Designing a minibinder against a fungal lysozyme

The binder covers a patchwork of loops, short strands and helices on this fungal lysozyme, where exposed hydrophobic side chains lie among polar and charged groups.

Target sequence: MSTHANGSAKKEDSGDCCRAVNREGLDLIARWEGFVASPAPDPIGLPTVGYGHLCQQENCAEVKYEFPLTKATALQLLNDDIPKYAICLAKHLNDDVRLNDNQWAALVSWVYNVGCDNAKTSTLVKRLNGGADPNTVAKQELPKWNKAGGKVWQGLVNRRADEVRLFTTVPSKQ

Starting minibinder, 71 residues: MSYDMFRIKRAFEYYKNVMKNATDPEKLRETYEKGRKYLLEYGLETMDSEEDKEIIQKEIEELDKIYEELQ

Structure prediction before any mutation:
Amino acid sequence: MSTHANGSAKKEDSGDCCRAVNREGLDLIARWEGFVASPAPDPIGLPTVGYGHLCQQENCAEVKYEFPLTKATALQLLNDDIPKYAICLAKHLNDDVRLNDNQWAALVSWVYNVGCDNAKTSTLVKRLNGGADPNTVAKQELPKWNKAGGKVWQGLVNRRADEVRLFTTVPSKQ
Amino acid sequence: MSYDMFRIKRAFEYYKNVMKNATDPEKLRETYEKGRKYLLEYGLETMDSEEDKEIIQKEIEELDKIYEELQ
């Protein structure tokens, strides 16, 4: 009986327990984060590596894979990072919110990009918890997350649209 | 709900972690000064919301406290 994991607010007891993001979600995150093979500063000077991994130590010393990363080890690193964001999403969605694997992956991509604090207080999460139709909520709420520095960024607009596309695509096989 | 606040919080956590793992006083000071400067210049001085400014001010105060404790 475990998991839960269908977007339920089922409690995550250990750091290892969370609903996985499917391959379509991993590919979407990787596409929008871009590949960085060795530690490098992002545009605001923070060290990053892989697919959007924000390093926690100098030279990304916490990363268990050798540098330069391959795309395969960068995907492993992304998969290692995802549980933090998936747990956040699961914690703040009510048990009765049911999401298919594409819907789940799209929201995790959004949380990965905007962070847990923004996601947990969002109108998007509030409306899902209120029982609104998930596809309607995603179409209306995800596009609102398109700004950085007070300005609309076309890259964020395009990323949100790609996340809506994934969210509203019925998985071919569950 | 500000994407910029997420980035500022991530920077705060980074500098805090690097300070806690610094192995010598000069590295500690350099890391603290960089982190504090970042939170002031890219955080506090650029945010419009008083609520967001209060959050960043508390992060700066926490960075200051950690620096004092590690010296």

All structures and binding changes here are computed, and none has been checked by experiment. Each candidate mutates the running best, initially the starting design, and is compared with it. Mutations always refer to the binder.

What happens to binding with R7G+K9I? In the binder's first helix, Arg7 pairs with target Asp42 and touches Ile44, while Lys9 pairs with target Asp117. Prediction: Binding falls sharply. No reliable pose emerges. Both salt bridges become impossible, and glycine may also destabilize the helix.

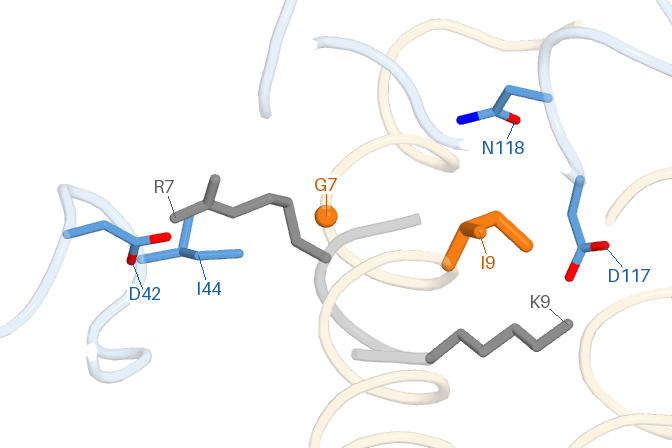
R7G+K9I near target Asp42 and Asp117, with old side chains gray, new ones orange and target residues blue. Only one of the repeated predictions is pictured each time, with dashes for its possible hydrogen bonds; only those that persist from model to model count as bonds in the text.

Is F6I+Y38M a good or bad idea? Phe6 rests against target Asn113, Val114 and Gly115; Tyr38, in the second helix, meets target Ile44. Prediction: Bad; affinity drops steeply. Ile6 misses Asn113, while Met38 still reaches Ile44. One or both sites may prefer a flat ring.

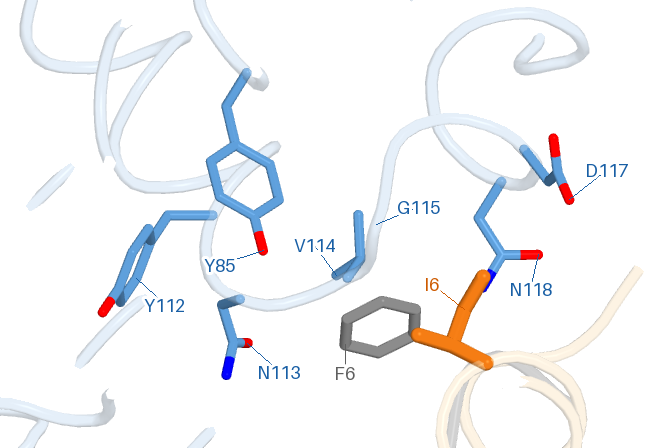
F6I beside target Asn113, Val114 and Gly115.

How is binding affected by F6H+Y38H, at those same contacts? Prediction: Hardly at all. His6 also misses target Asn113, so that loss alone probably does not explain the previous result. His38 hydrogen-bonds to the target's Ile44 backbone and touches Leu46. Keeping rings may help, or that bond may compensate. Phe6 and Tyr38 stay.

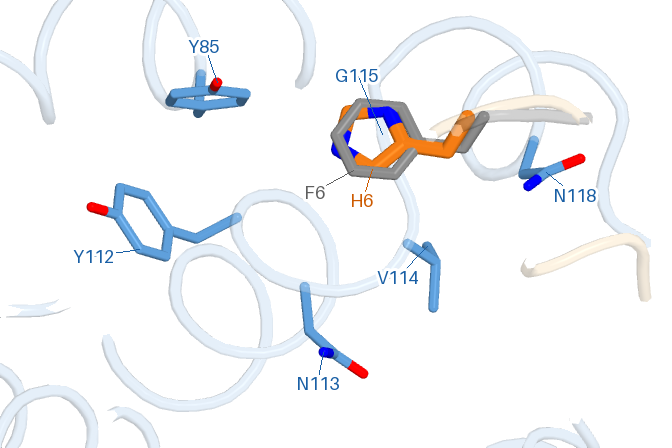
F6H beside target Asn113, Val114 and Gly115.

Suppose we introduce Y14L+Y15L in the first helix: what happens? Tyr14 lies against target Pro47, Gln56 and Gln57, while Tyr15 only grazes target Leu46. Prediction: Binding decreases greatly. The complex cannot be placed reliably. Leucine may cover too little of Tyr14's patch, though Y15L could contribute.

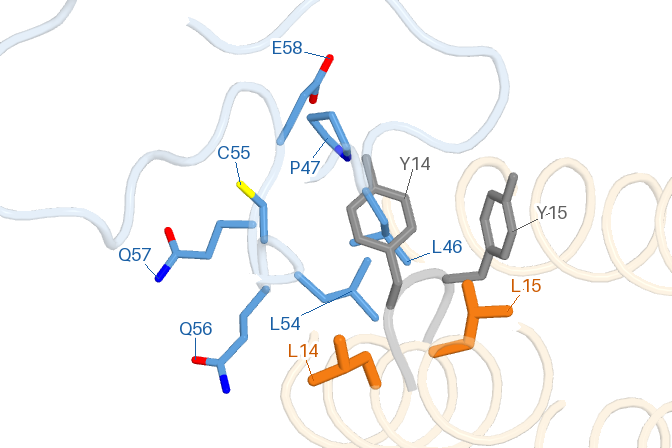
Y14L+Y15L near target Leu46, Pro47, Gln56 and Gln57.

Would Y3Q+A11L help or hurt? In the first helix, Tyr3 contacts target Asn113, Val114 and Ala148, and Ala11 touches target Leu46. Prediction: It helps greatly, giving a new running best. Gln3 hydrogen-bonds to target Asn113 and the Lys147 backbone, while Leu11 spans target Ile44 and Leu46. The binder's Met1 gains backbone bonds to target Lys144, Asn146 and Lys147. Better polar pairing and fuller hydrophobic packing could both contribute.

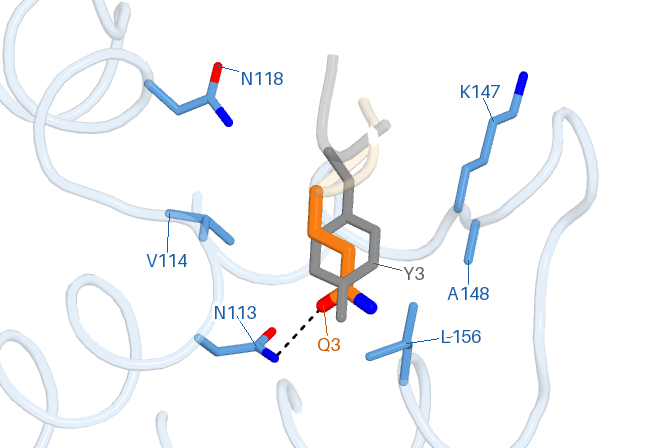
Y3Q beside target Asn113, Val114 and Lys147.

How does I8V+K27M affect binding? Ile8 brushes target Ile44, and Lys27, in the second helix, forms a salt bridge with target Glu58. Prediction: Negatively. Val8 still brushes Ile44, but uncharged Met27 scarcely reaches Glu58. The lost charge pair is a plausible cause, though not isolated.

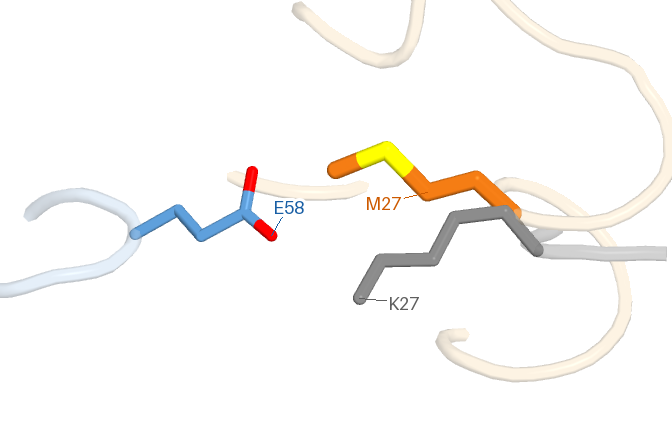
K27M opposite target Glu58.

What happens with D4F+Y42M? Asp4 touches target Ala148 and hydrogen-bonds to the Gly149 backbone; the binder's Tyr42, in the second helix, rests on target Ile44. Prediction: Binding decreases. Met42 keeps its contact, while Phe4 only leans on Gly149, and Met1 loses its backbone bonds. This target loop probably prefers a hydrogen-bonding partner.

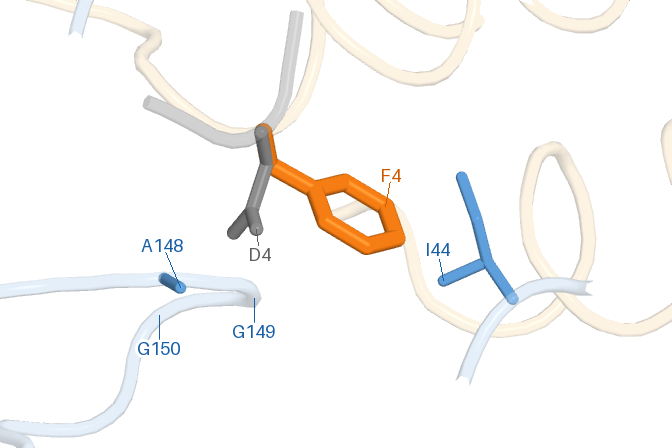
D4F near target Ala148, Gly149 and Gly150.

Is M1S+Q3L a good move or a bad one? Met1 bonds to the target's backbone and lies against Lys144 and Trp145; Gln3 bonds to target Asn113 and Lys147. Prediction: Bad; affinity drops. Ser1 bonds only to Lys147, and Leu3 touches Asn113 and Val114 without hydrogen bonding. The binder's tip probably loses both packing and polar anchoring.

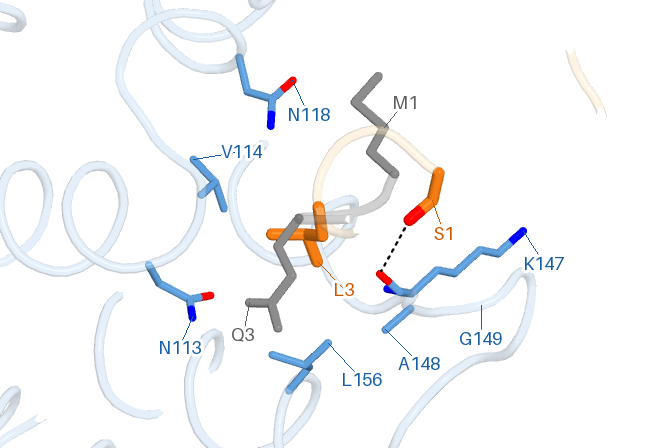
M1S+Q3L near target Asn113, Val114 and Lys147.

How does binding respond to Y14W+Y42A? Tyr14 now spans target Leu46, Pro47 and Gln56 through Glu58, and the binder's Tyr42 covers target Ile44. Prediction: Very negatively. No dependable pose is found. Tryptophan may be too bulky, or alanine may leave a gap at Ile44.

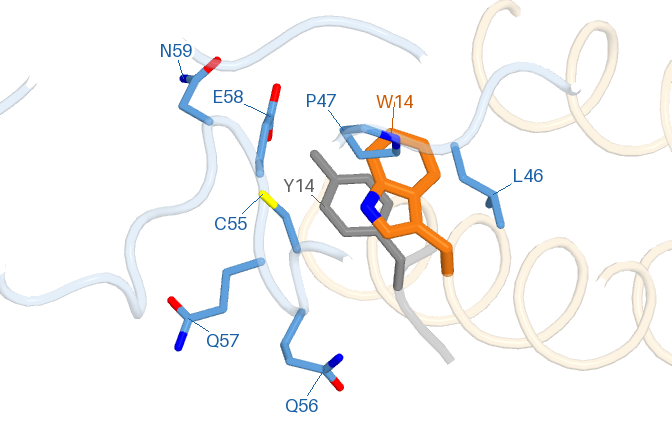
Y14W near target Leu46, Pro47, Gln56 and Gln57.

What if we introduce R10K+E41K? Arg10 hydrogen-bonds to target Tyr85 and the Leu54 backbone, close to the like-charged Lys84. Glu41, in the second helix, has no lasting target contact. Prediction: Binding stays put, and neither mutation is kept. Lys10 still touches Leu54 but loses the hydrogen bonds, and Met1's backbone bonds disappear too. Apparently these bonds are not essential.

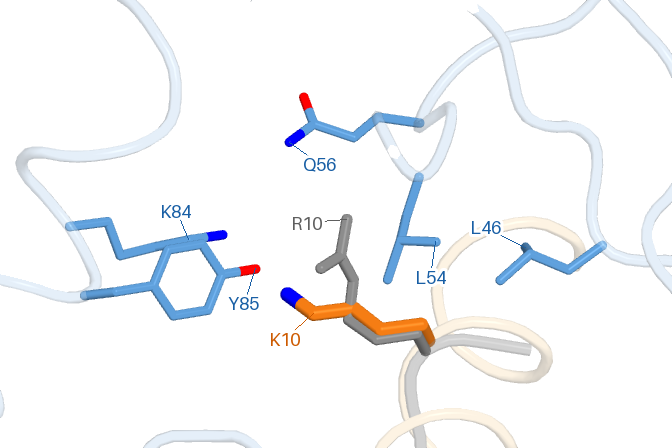
R10K near target Leu54, Lys84 and Tyr85.

Is M1Q+R10K a good or bad idea? Met1 lies along target Lys144 through Lys147, and Arg10 bonds to target Leu54 and Tyr85. Prediction: Neither; binding holds steady, and the running best stands. Gln1 reproduces methionine's contacts, perhaps through its similar length, and Lys10 again touches Leu54 without hydrogen bonding.

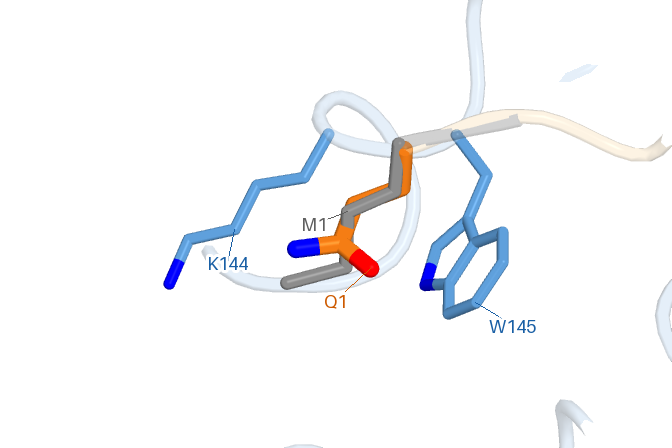
M1Q beside target Lys144 and Trp145.

How is binding affected by K9R+V18T? In the first helix, Lys9 pairs with target Asp117, and Val18 touches target Glu58. Prediction: Negatively. Arg9 keeps the salt bridge and Thr18 keeps the packing, so the contacts leave this decline unexplained.

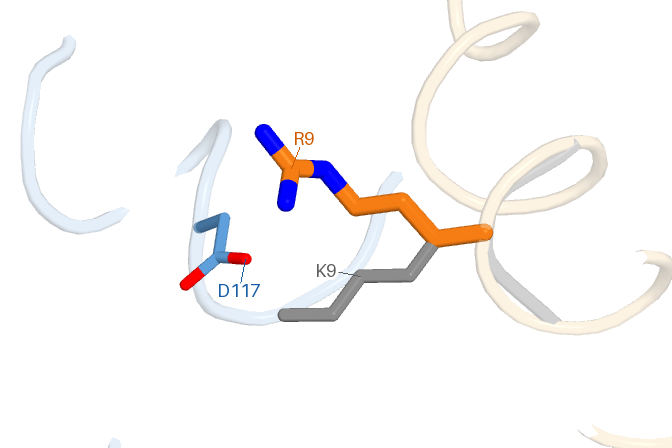
K9R opposite target Asp117.

What happens with M1N+Y14K? Met1 contacts the target loop around Trp145, and Tyr14 covers the patch around target Pro47. Prediction: Binding decreases sharply. The binder shifts pose, with Asn1 making no steady contact and Lys14 pairing with target Asp42. The new salt bridge seemingly cannot replace the original packing.

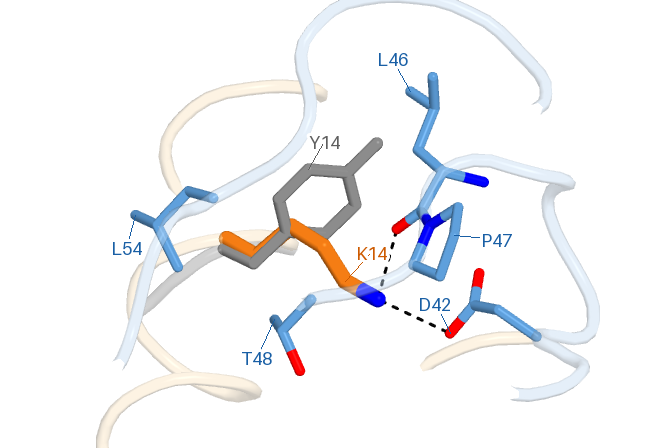
Y14K near target Asp42, Leu46 and Thr48, with the old binder laid onto the new pose.

Would R7E+I8V help or hurt? Arg7 pairs with target Asp42 and now touches Leu54, while Ile8 grazes target Ile44. Prediction: It hurts; affinity plunges. Glu7 puts negative charge beside Asp42, and Val8 loses touch with the target. Repulsion is the likeliest cause, although I8V may contribute.

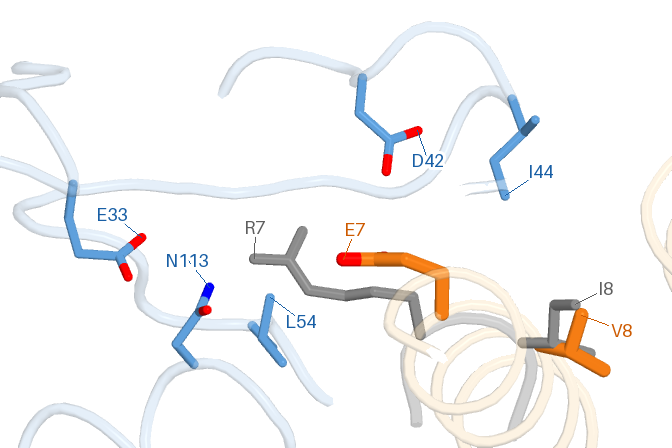
R7E+I8V near target Asp42, Ile44 and Leu54.

How does D4E+I8W affect binding? Asp4 contacts target Ala148 and Gly149, and Ile8 sits at the edge of target Ile44. Prediction: Negatively. Glu4 preserves aspartate's contacts and Trp8 settles against Ile44, but Met1 loses its packing on target Trp145 and some backbone bonds. The added bulk may displace the binder's tip.

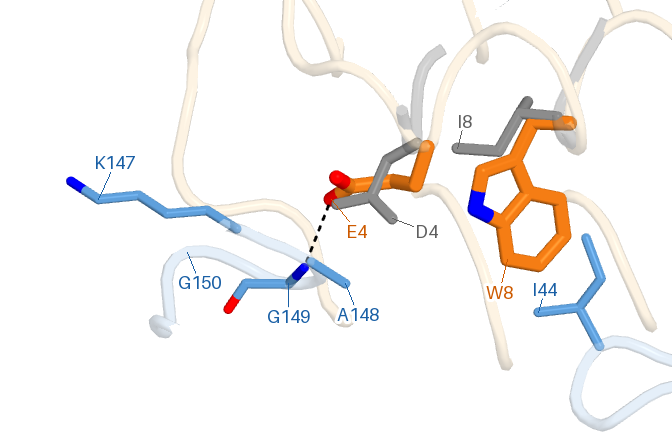
D4E+I8W near target Ile44, Ala148 and Gly149.

Suppose we introduce M1Q+Y42H: what happens? Met1 lies against target Lys144 and Trp145, and the binder's Tyr42 against target Ile44. Prediction: Binding increases, and this becomes the running best. Gln1 keeps the backbone bonds and adds a hydrogen bond to Trp145, His42 retains Ile44, and the binder's Asp4 gains a bond to target Gly150. Since M1Q+R10K changed little, the gain may depend on His42 or on Gln1 with Arg10 retained.

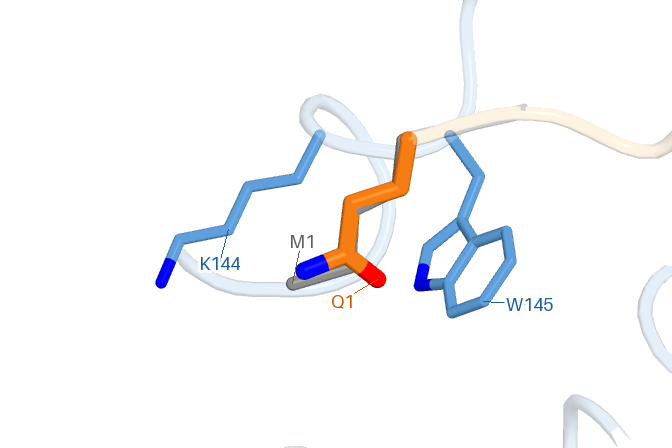
M1Q next to target Lys144 and Trp145.

Is L40I+M47I a good or bad idea? Leu40, in the second helix, and Met47, in a loop, make no steady target contact. Prediction: Neither; binding holds steady, and the mutations are dropped. Both isoleucines also stay off the interface, which probably explains the indifference.

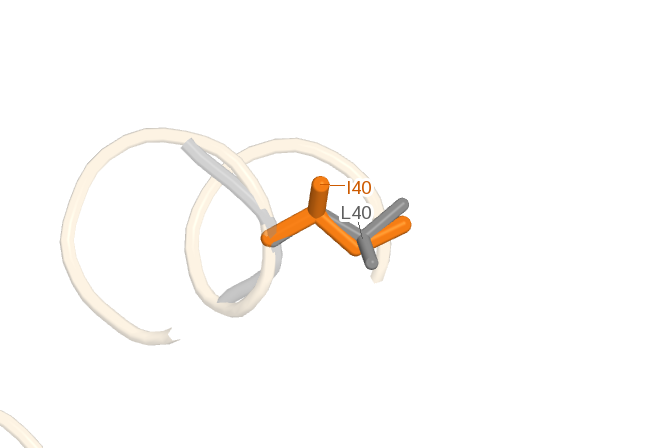
L40I, with no target residue close enough to draw.

The overall best carries M1Q+Y3Q+A11L+Y42H. It has a confidently modelled interface and is predicted to bind far better than the starting design.

Final sequence: QSQDMFRIKRLFEYYKNVMKNATDPEKLRETYEKGRKYLLEHGLETMDSEEDKEIIQKEIEELDKIYEELQ

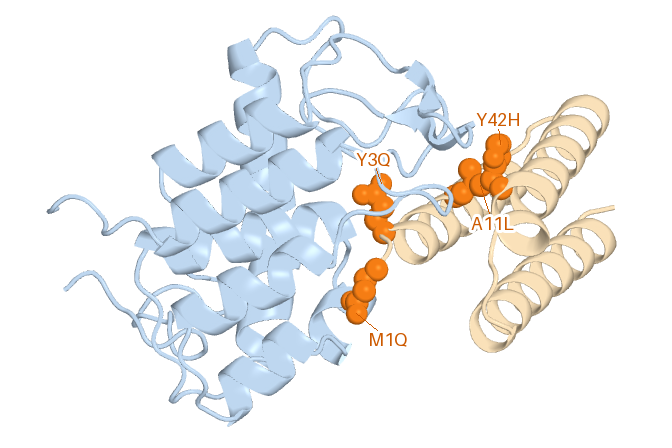
The final complex, target pale blue and binder pale orange, with side chains that differ from the start as orange spheres.

What does this target want? The predictions favor a first helix that carries most of the interface, though paired mutations leave individual contributions uncertain. At the binder's tip, they favor Gln1, Gln3 and Asp4, hydrogen-bonding to target Asn113 and the stretch from Lys144 to Gly150. They favor positive charges on the binder's Arg7, Lys9 and Lys27, facing target Asp42, Asp117 and Glu58 respectively. For packing, they favor a ring at binder position 6, leucine at 11 against target Ile44 and Leu46, tyrosine at 14 over target Pro47, and rings at 38 and 42 near target Ile44 and Gly45. Position 10 appears to accept arginine or lysine.

The predictions argue against removing or reversing the salt-bridging charges, replacing Tyr14, shortening residue 1, or putting hydrophobic side chains at 3 and 4. Even conservative swaps deserve caution, since keeping the same contacts does not always preserve predicted affinity.